Designing an antibody against a HypC/HybG/HupF chaperone

A methionine sits at the very tip of this target, and both chains of the starting antibody close around it. The target is a bacterial hydrogenase formation chaperone of the HypC/HybG/HupF family. Beyond that N-terminal residue, the site takes in several strands and a helical stretch that runs from acidic to hydrophobic. The structures and binding outcomes described here all come from computation, and none has been measured.

The target sequence: MCLSVPSKVVEIHAGDAATVETMGVQRQVSLALMPEAVELGDYVLIHVGFAMNKIDEADALESLALYQEMIALMDAPHESN

The starting antibody Fv: VH: EVQLVQSGAEVKKPGSSVKVSCKASGYTKNNHEFHWVRQAPGQSLEWIGYIYPGNRYTDYNQKFKNRATLTVDNPTNTAYMELSSLRSEDTAFYYCVNDIRLVDYWGQGTLVTVSS VL: DIQLTQSPSTLSASVGDRVTITCRASESVYDFFFDNLTWFQQKPGKAPKLLMYAGSVLHSGVPSRFSGSGSGTEFTLTISSLQPDDFATYYCQQELLGTVSFGQGTKVEVK

Residues are numbered sequentially along each chain, not by an antibody convention. Each variant is made from the best design so far and compared with it, and its edits carry forward only if it comes out ahead.

The first variant combines heavy-chain R101A with light-chain F34P and L97Q. Arg101 forms a salt bridge with target Glu62 and leans on Leu66, Phe34 lies against target Tyr67, Met70 and Met74, and Leu97 grazes target Val48. Predicted affinity is lower. The antibody cannot be placed reliably, so there are no new contacts to read. Losing a charge pair and an aromatic ring could plausibly hurt, but no single edit can be blamed.

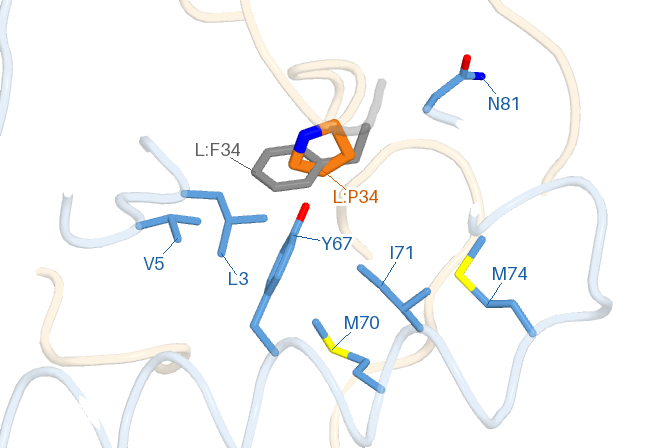
Light-chain F34P near target Tyr67, Met70 and Met74, with the old side chain gray, the new one orange and target residues blue. Only one of the repeated predictions is pictured each time, with dashes for its possible hydrogen bonds; the description keeps to bonds found in a majority of the models.

Light-chain S56M lengthens a CDR-L2 serine that just brushes target Met74. The prediction is about level. The methionine settles against Met74 and heavy-chain Arg101 gains a salt bridge to target Asp59, yet these additions bring no clear benefit.

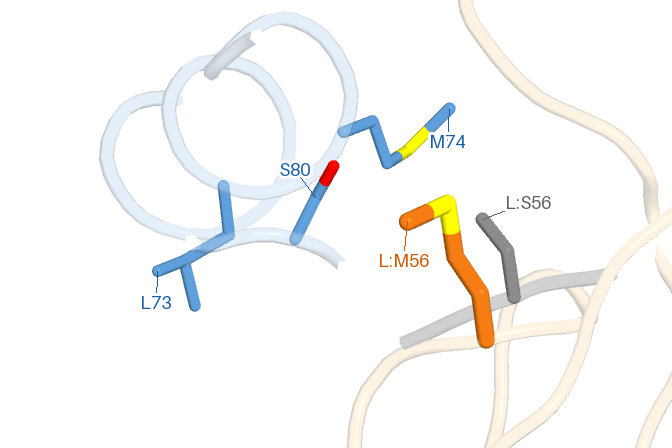
Light-chain S56M beside target Leu73 and Met74.

In CDR-L1, light-chain D35S replaces an aspartate that also only skims target Met74. Predicted affinity is essentially unchanged. The serine finds no lasting partner, and light-chain Phe33 slips off target Val25. The aspartate's charge seems to matter little at this margin of the site.

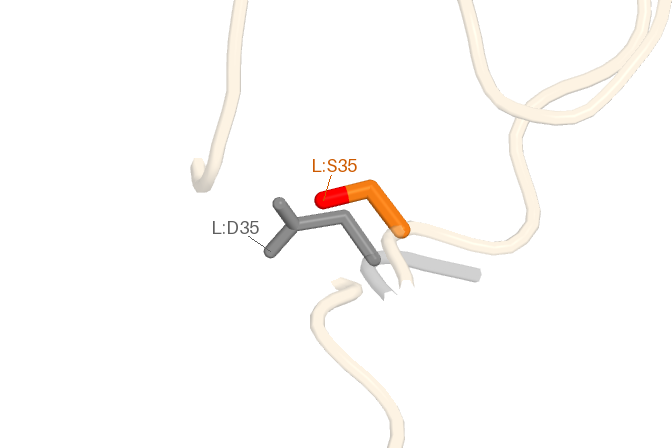
Light-chain D35S, with no target residue close enough to draw.

Heavy-chain N30Q extends a CDR-H1 asparagine in faint contact with target Asn53. The variant roughly ties in the prediction. Gln30 reaches target Asp59, as do heavy-chain Tyr27 and Arg101, while heavy-chain Lys29 loses its salt bridge there. The acid may simply be exchanging partners.

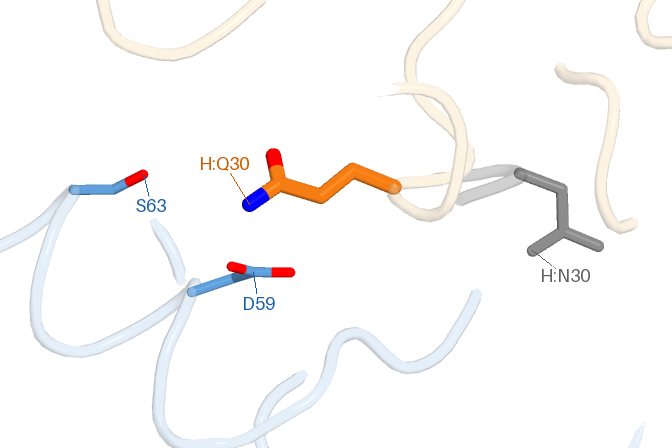
Heavy-chain N30Q near target Asp59 and Ser63, with the old binder laid onto the new pose.

Heavy-chain D99P alters a CDR-H3 aspartate that touches target Met1 and Cys2 and hydrogen-bonds to the Cys2 backbone. It comes out ahead in the prediction and is kept. Proline stays against Met1 but gives up the hydrogen bond. Among other shifts, light-chain Gln93 bonds to the Met1 backbone and light-chain Phe34 reaches target Val5 and Ile71. Stripping water from a carboxylate is costly, so removing one from this enclosed spot may be worth more than the lost bond.

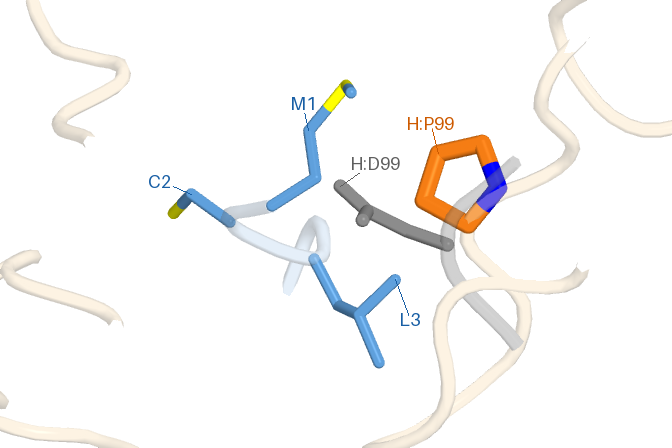
Heavy-chain D99P with target Met1, Cys2 and Leu3.

Next door, heavy-chain I100V trims an isoleucine that has no consistent contact with the target. Predicted affinity holds steady. Valine makes none either, which suggests that the missing carbon contributes little.

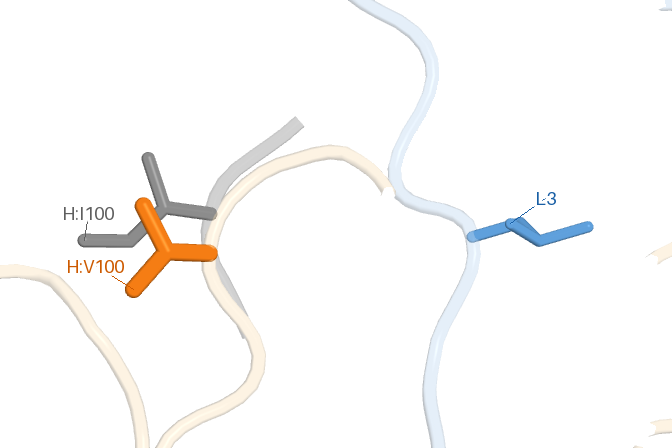
Heavy-chain I100V near target Leu3.

Light-chain E95D shortens a CDR-L3 glutamate resting on target Cys2. The prediction hardly moves. Aspartate touches target Met1 and Cys2 and hydrogen-bonds to the backbone of Cys2 and Leu3. Such bonds replace ones that these groups could make with water, which may be why they add so little.

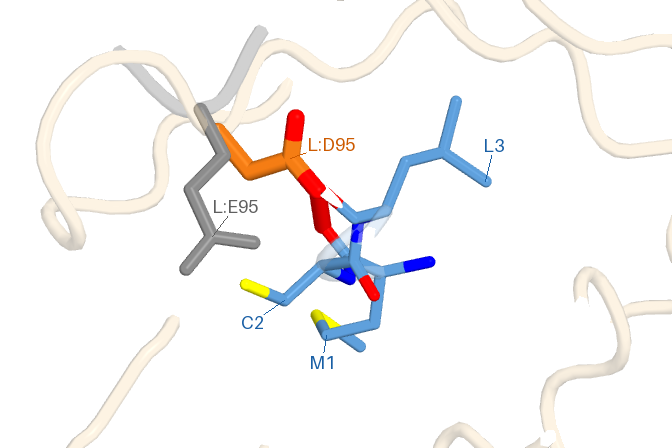
Light-chain E95D beside target Met1, Cys2 and Leu3.

Heavy-chain L102Y swaps a CDR-H3 leucine that nestles against Leu66 and Tyr67 on the target helix. This variant falls behind in the prediction. Tyrosine keeps Leu66 but loses Tyr67, and light-chain Ala54 parts from target Met74. The larger ring probably fits the helix less snugly, and new polar contacts elsewhere do not appear to compensate.

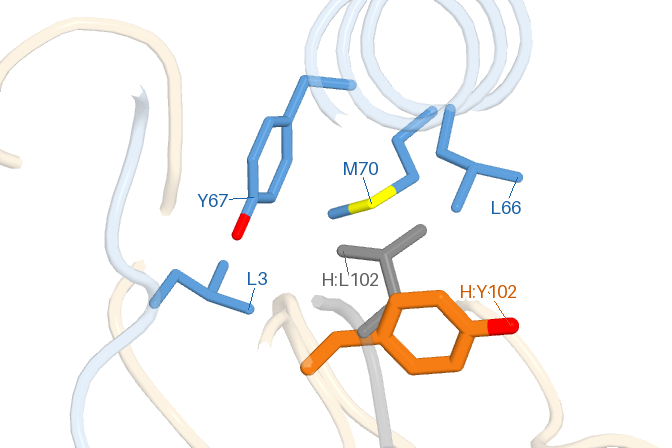
Heavy-chain L102Y with target Leu66, Tyr67 and Met70.

In CDR-H2, heavy-chain Y52L replaces a tyrosine lying across the target's strand residues His47 and Met52. The result is lower predicted affinity. Leucine retains Met52 but no longer meets His47, suggesting that a flat ring spans this surface better than a branched side chain.

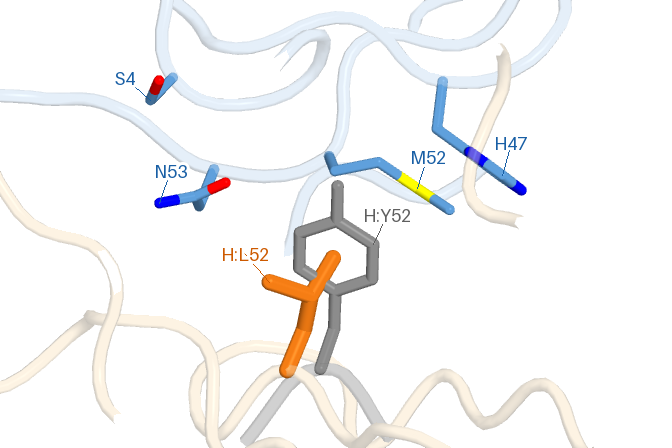
Heavy-chain Y52L near target His47 and Met52.

Heavy-chain H32Y changes a CDR-H1 histidine with no regular partner on the target. Predicted affinity is higher, and the edit joins Pro99 in the best design so far. Tyr32 reaches target Leu45, while heavy-chain Asn31 gains target Ile55 and heavy-chain Asn55 engages target Pro35 and the Met52 backbone. The longer side chain may cover hydrophobic surface that histidine misses and help seat the nearby loops.

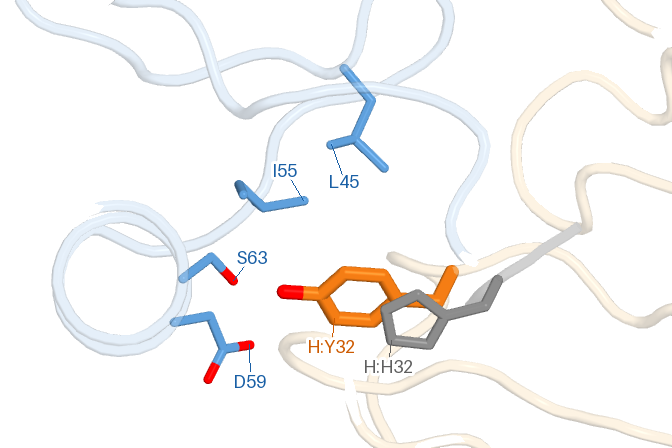
Heavy-chain H32Y with target Leu45, Ile55 and Asp59.

Heavy-chain P99A revisits the proline, which now touches target Met1 and Cys2. The two designs are about even in the prediction, so proline stays. Alanine contacts only Cys2. Because it serves about as well, the earlier gain probably owes more to removing aspartate than to proline's rigid ring.

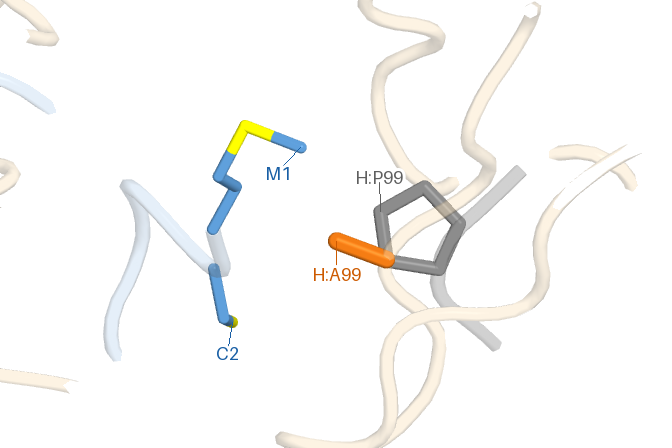
Heavy-chain P99A beside target Met1 and Cys2.

Heavy-chain N31Y enlarges a CDR-H1 residue that rests on target Ile55 and hydrogen-bonds through its own backbone to target Asn53. The prediction puts this variant ahead, and it carries forward. Tyr31 lies against target Ile55 and Asp59, with hydrogen bonds to Asp56, Asp59 and the Asp56 backbone. Tyrosine seems well matched to this mixed patch, offering a ring to the isoleucine and a hydroxyl to the polar groups.

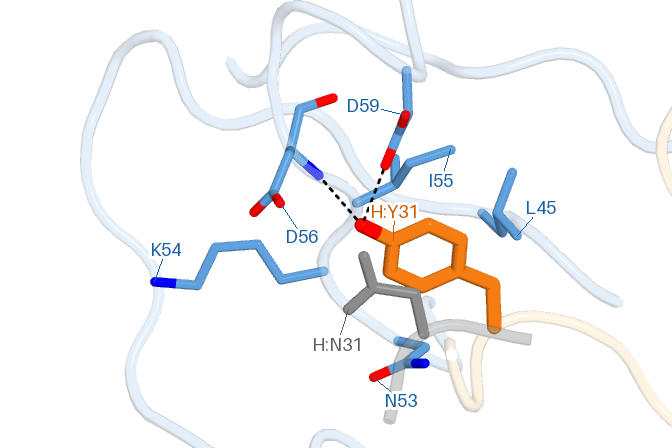
Heavy-chain N31Y among target Ile55, Asp56 and Asp59.

Heavy-chain Y57F removes the hydroxyl from a CDR-H2 tyrosine set against target Leu33 and Met52. There is no clear change in predicted affinity. Phenylalanine keeps the same partners, so the ring probably does the work here.

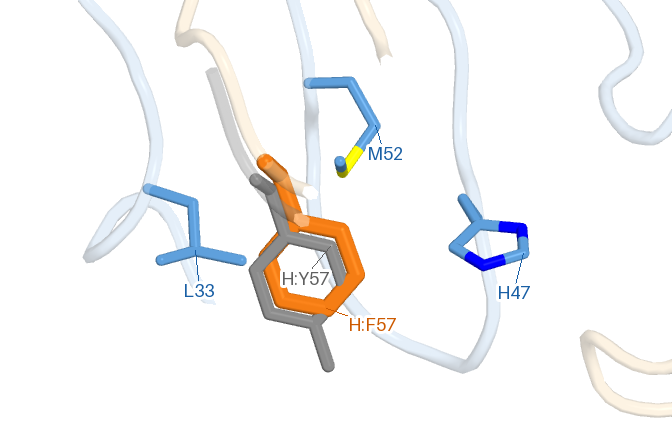
Heavy-chain Y57F near target Leu33 and Met52.

Another variant combines heavy-chain F34Y and Y52F with light-chain L97D. Heavy-chain Phe34 has no stable target contact, Tyr52 covers target His47 and Met52, and Leu97 is only just within reach of target Val48. Predicted affinity is higher, and all three edits are kept. Phe52 holds His47 and Met52 and adds target Ser4, while Tyr34 and Asp97 engage the target no more than their predecessors. Elsewhere, heavy-chain Tyr32 gains target Cys2, and light-chain Phe33 trades target Thr22 for Ile71. The result fits a preference for a ring at heavy-chain position 52, though the credit cannot be assigned to any one edit.

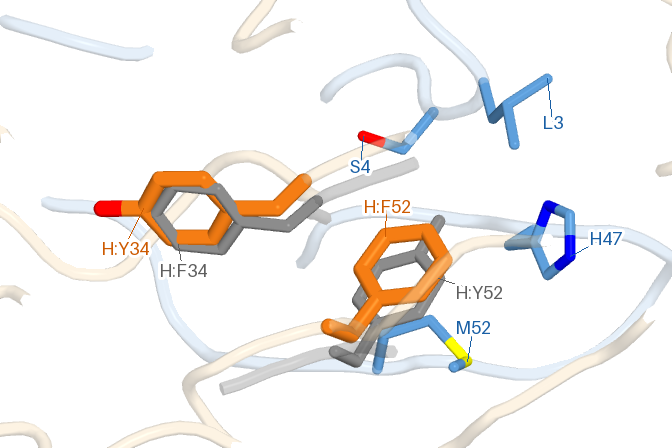
Heavy-chain Y52F and F34Y with target Leu3, Ser4, His47 and Met52.

Light-chain F33W enlarges a CDR-L1 ring that sits among target Met23, Val25 and Ile71. The variant draws about level in the prediction, and phenylalanine remains. Tryptophan meets the same residues, so its extra area apparently finds little more to cover.

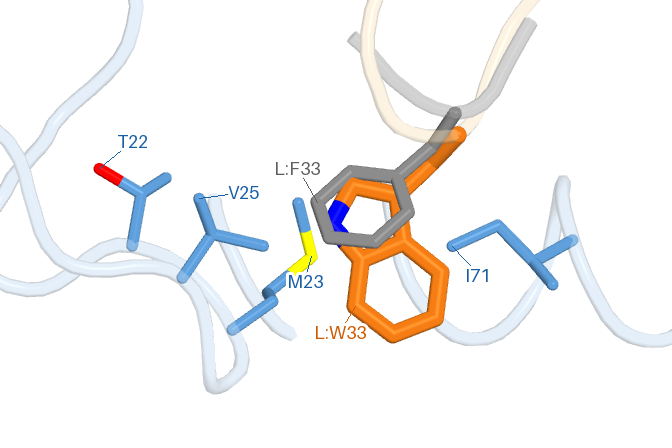
Light-chain F33W beside target Met23, Val25 and Ile71.

The best design overall carries heavy-chain N31Y, H32Y, F34Y, Y52F and D99P, together with light-chain L97D. Its predicted affinity is far higher than that of the starting antibody, and its interface is modelled with confidence.

The final sequence: VH: EVQLVQSGAEVKKPGSSVKVSCKASGYTKNYYEYHWVRQAPGQSLEWIGYIFPGNRYTDYNQKFKNRATLTVDNPTNTAYMELSSLRSEDTAFYYCVNPIRLVDYWGQGTLVTVSS VL: DIQLTQSPSTLSASVGDRVTITCRASESVYDFFFDNLTWFQQKPGKAPKLLMYAGSVLHSGVPSRFSGSGSGTEFTLTISSLQPDDFATYYCQQELDGTVSFGQGTKVEVK

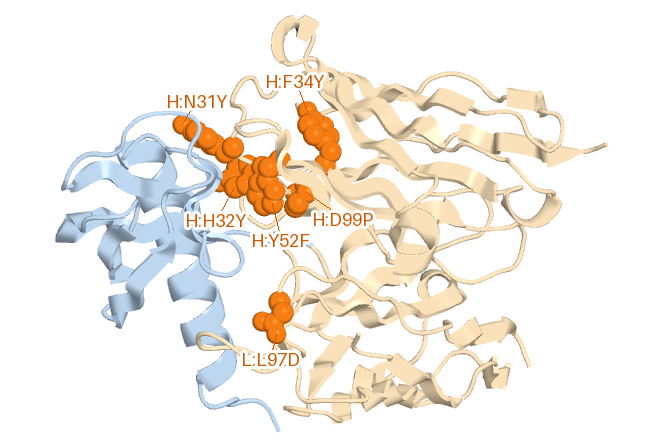
The final complex, with the target pale blue, the binder pale orange and the side chains that differ from the start as orange spheres.

The predictions favor a binder that encloses target Met1 between its chains, using heavy-chain His35, Val97 and Asp104 and light-chain Gln93 and Glu95, with a small uncharged residue such as proline or alanine at heavy-chain position 99. They also favor tyrosines at heavy-chain positions 31 and 32. In the final complex, the first links target Leu45 and Ile55 with the acids Asp56 and Asp59, and the second rests on target Cys2. Over the target's Met52 and its neighbors, heavy-chain positions 52 and 57 are well served by aromatic rings, with no apparent need for a hydroxyl.

Along the target helix, the favored design retains heavy-chain Arg101 opposite Glu62, heavy-chain Leu102 against Leu66 and Tyr67, and light-chain Phe33 and Phe34 on the hydrophobic end. Extra bulk at light-chain positions 33 and 56 earns little. The predictions argue against aspartate at heavy-chain position 99, tyrosine at 102 and leucine at 52, and against the combination that removes both heavy-chain Arg101 and light-chain Phe34.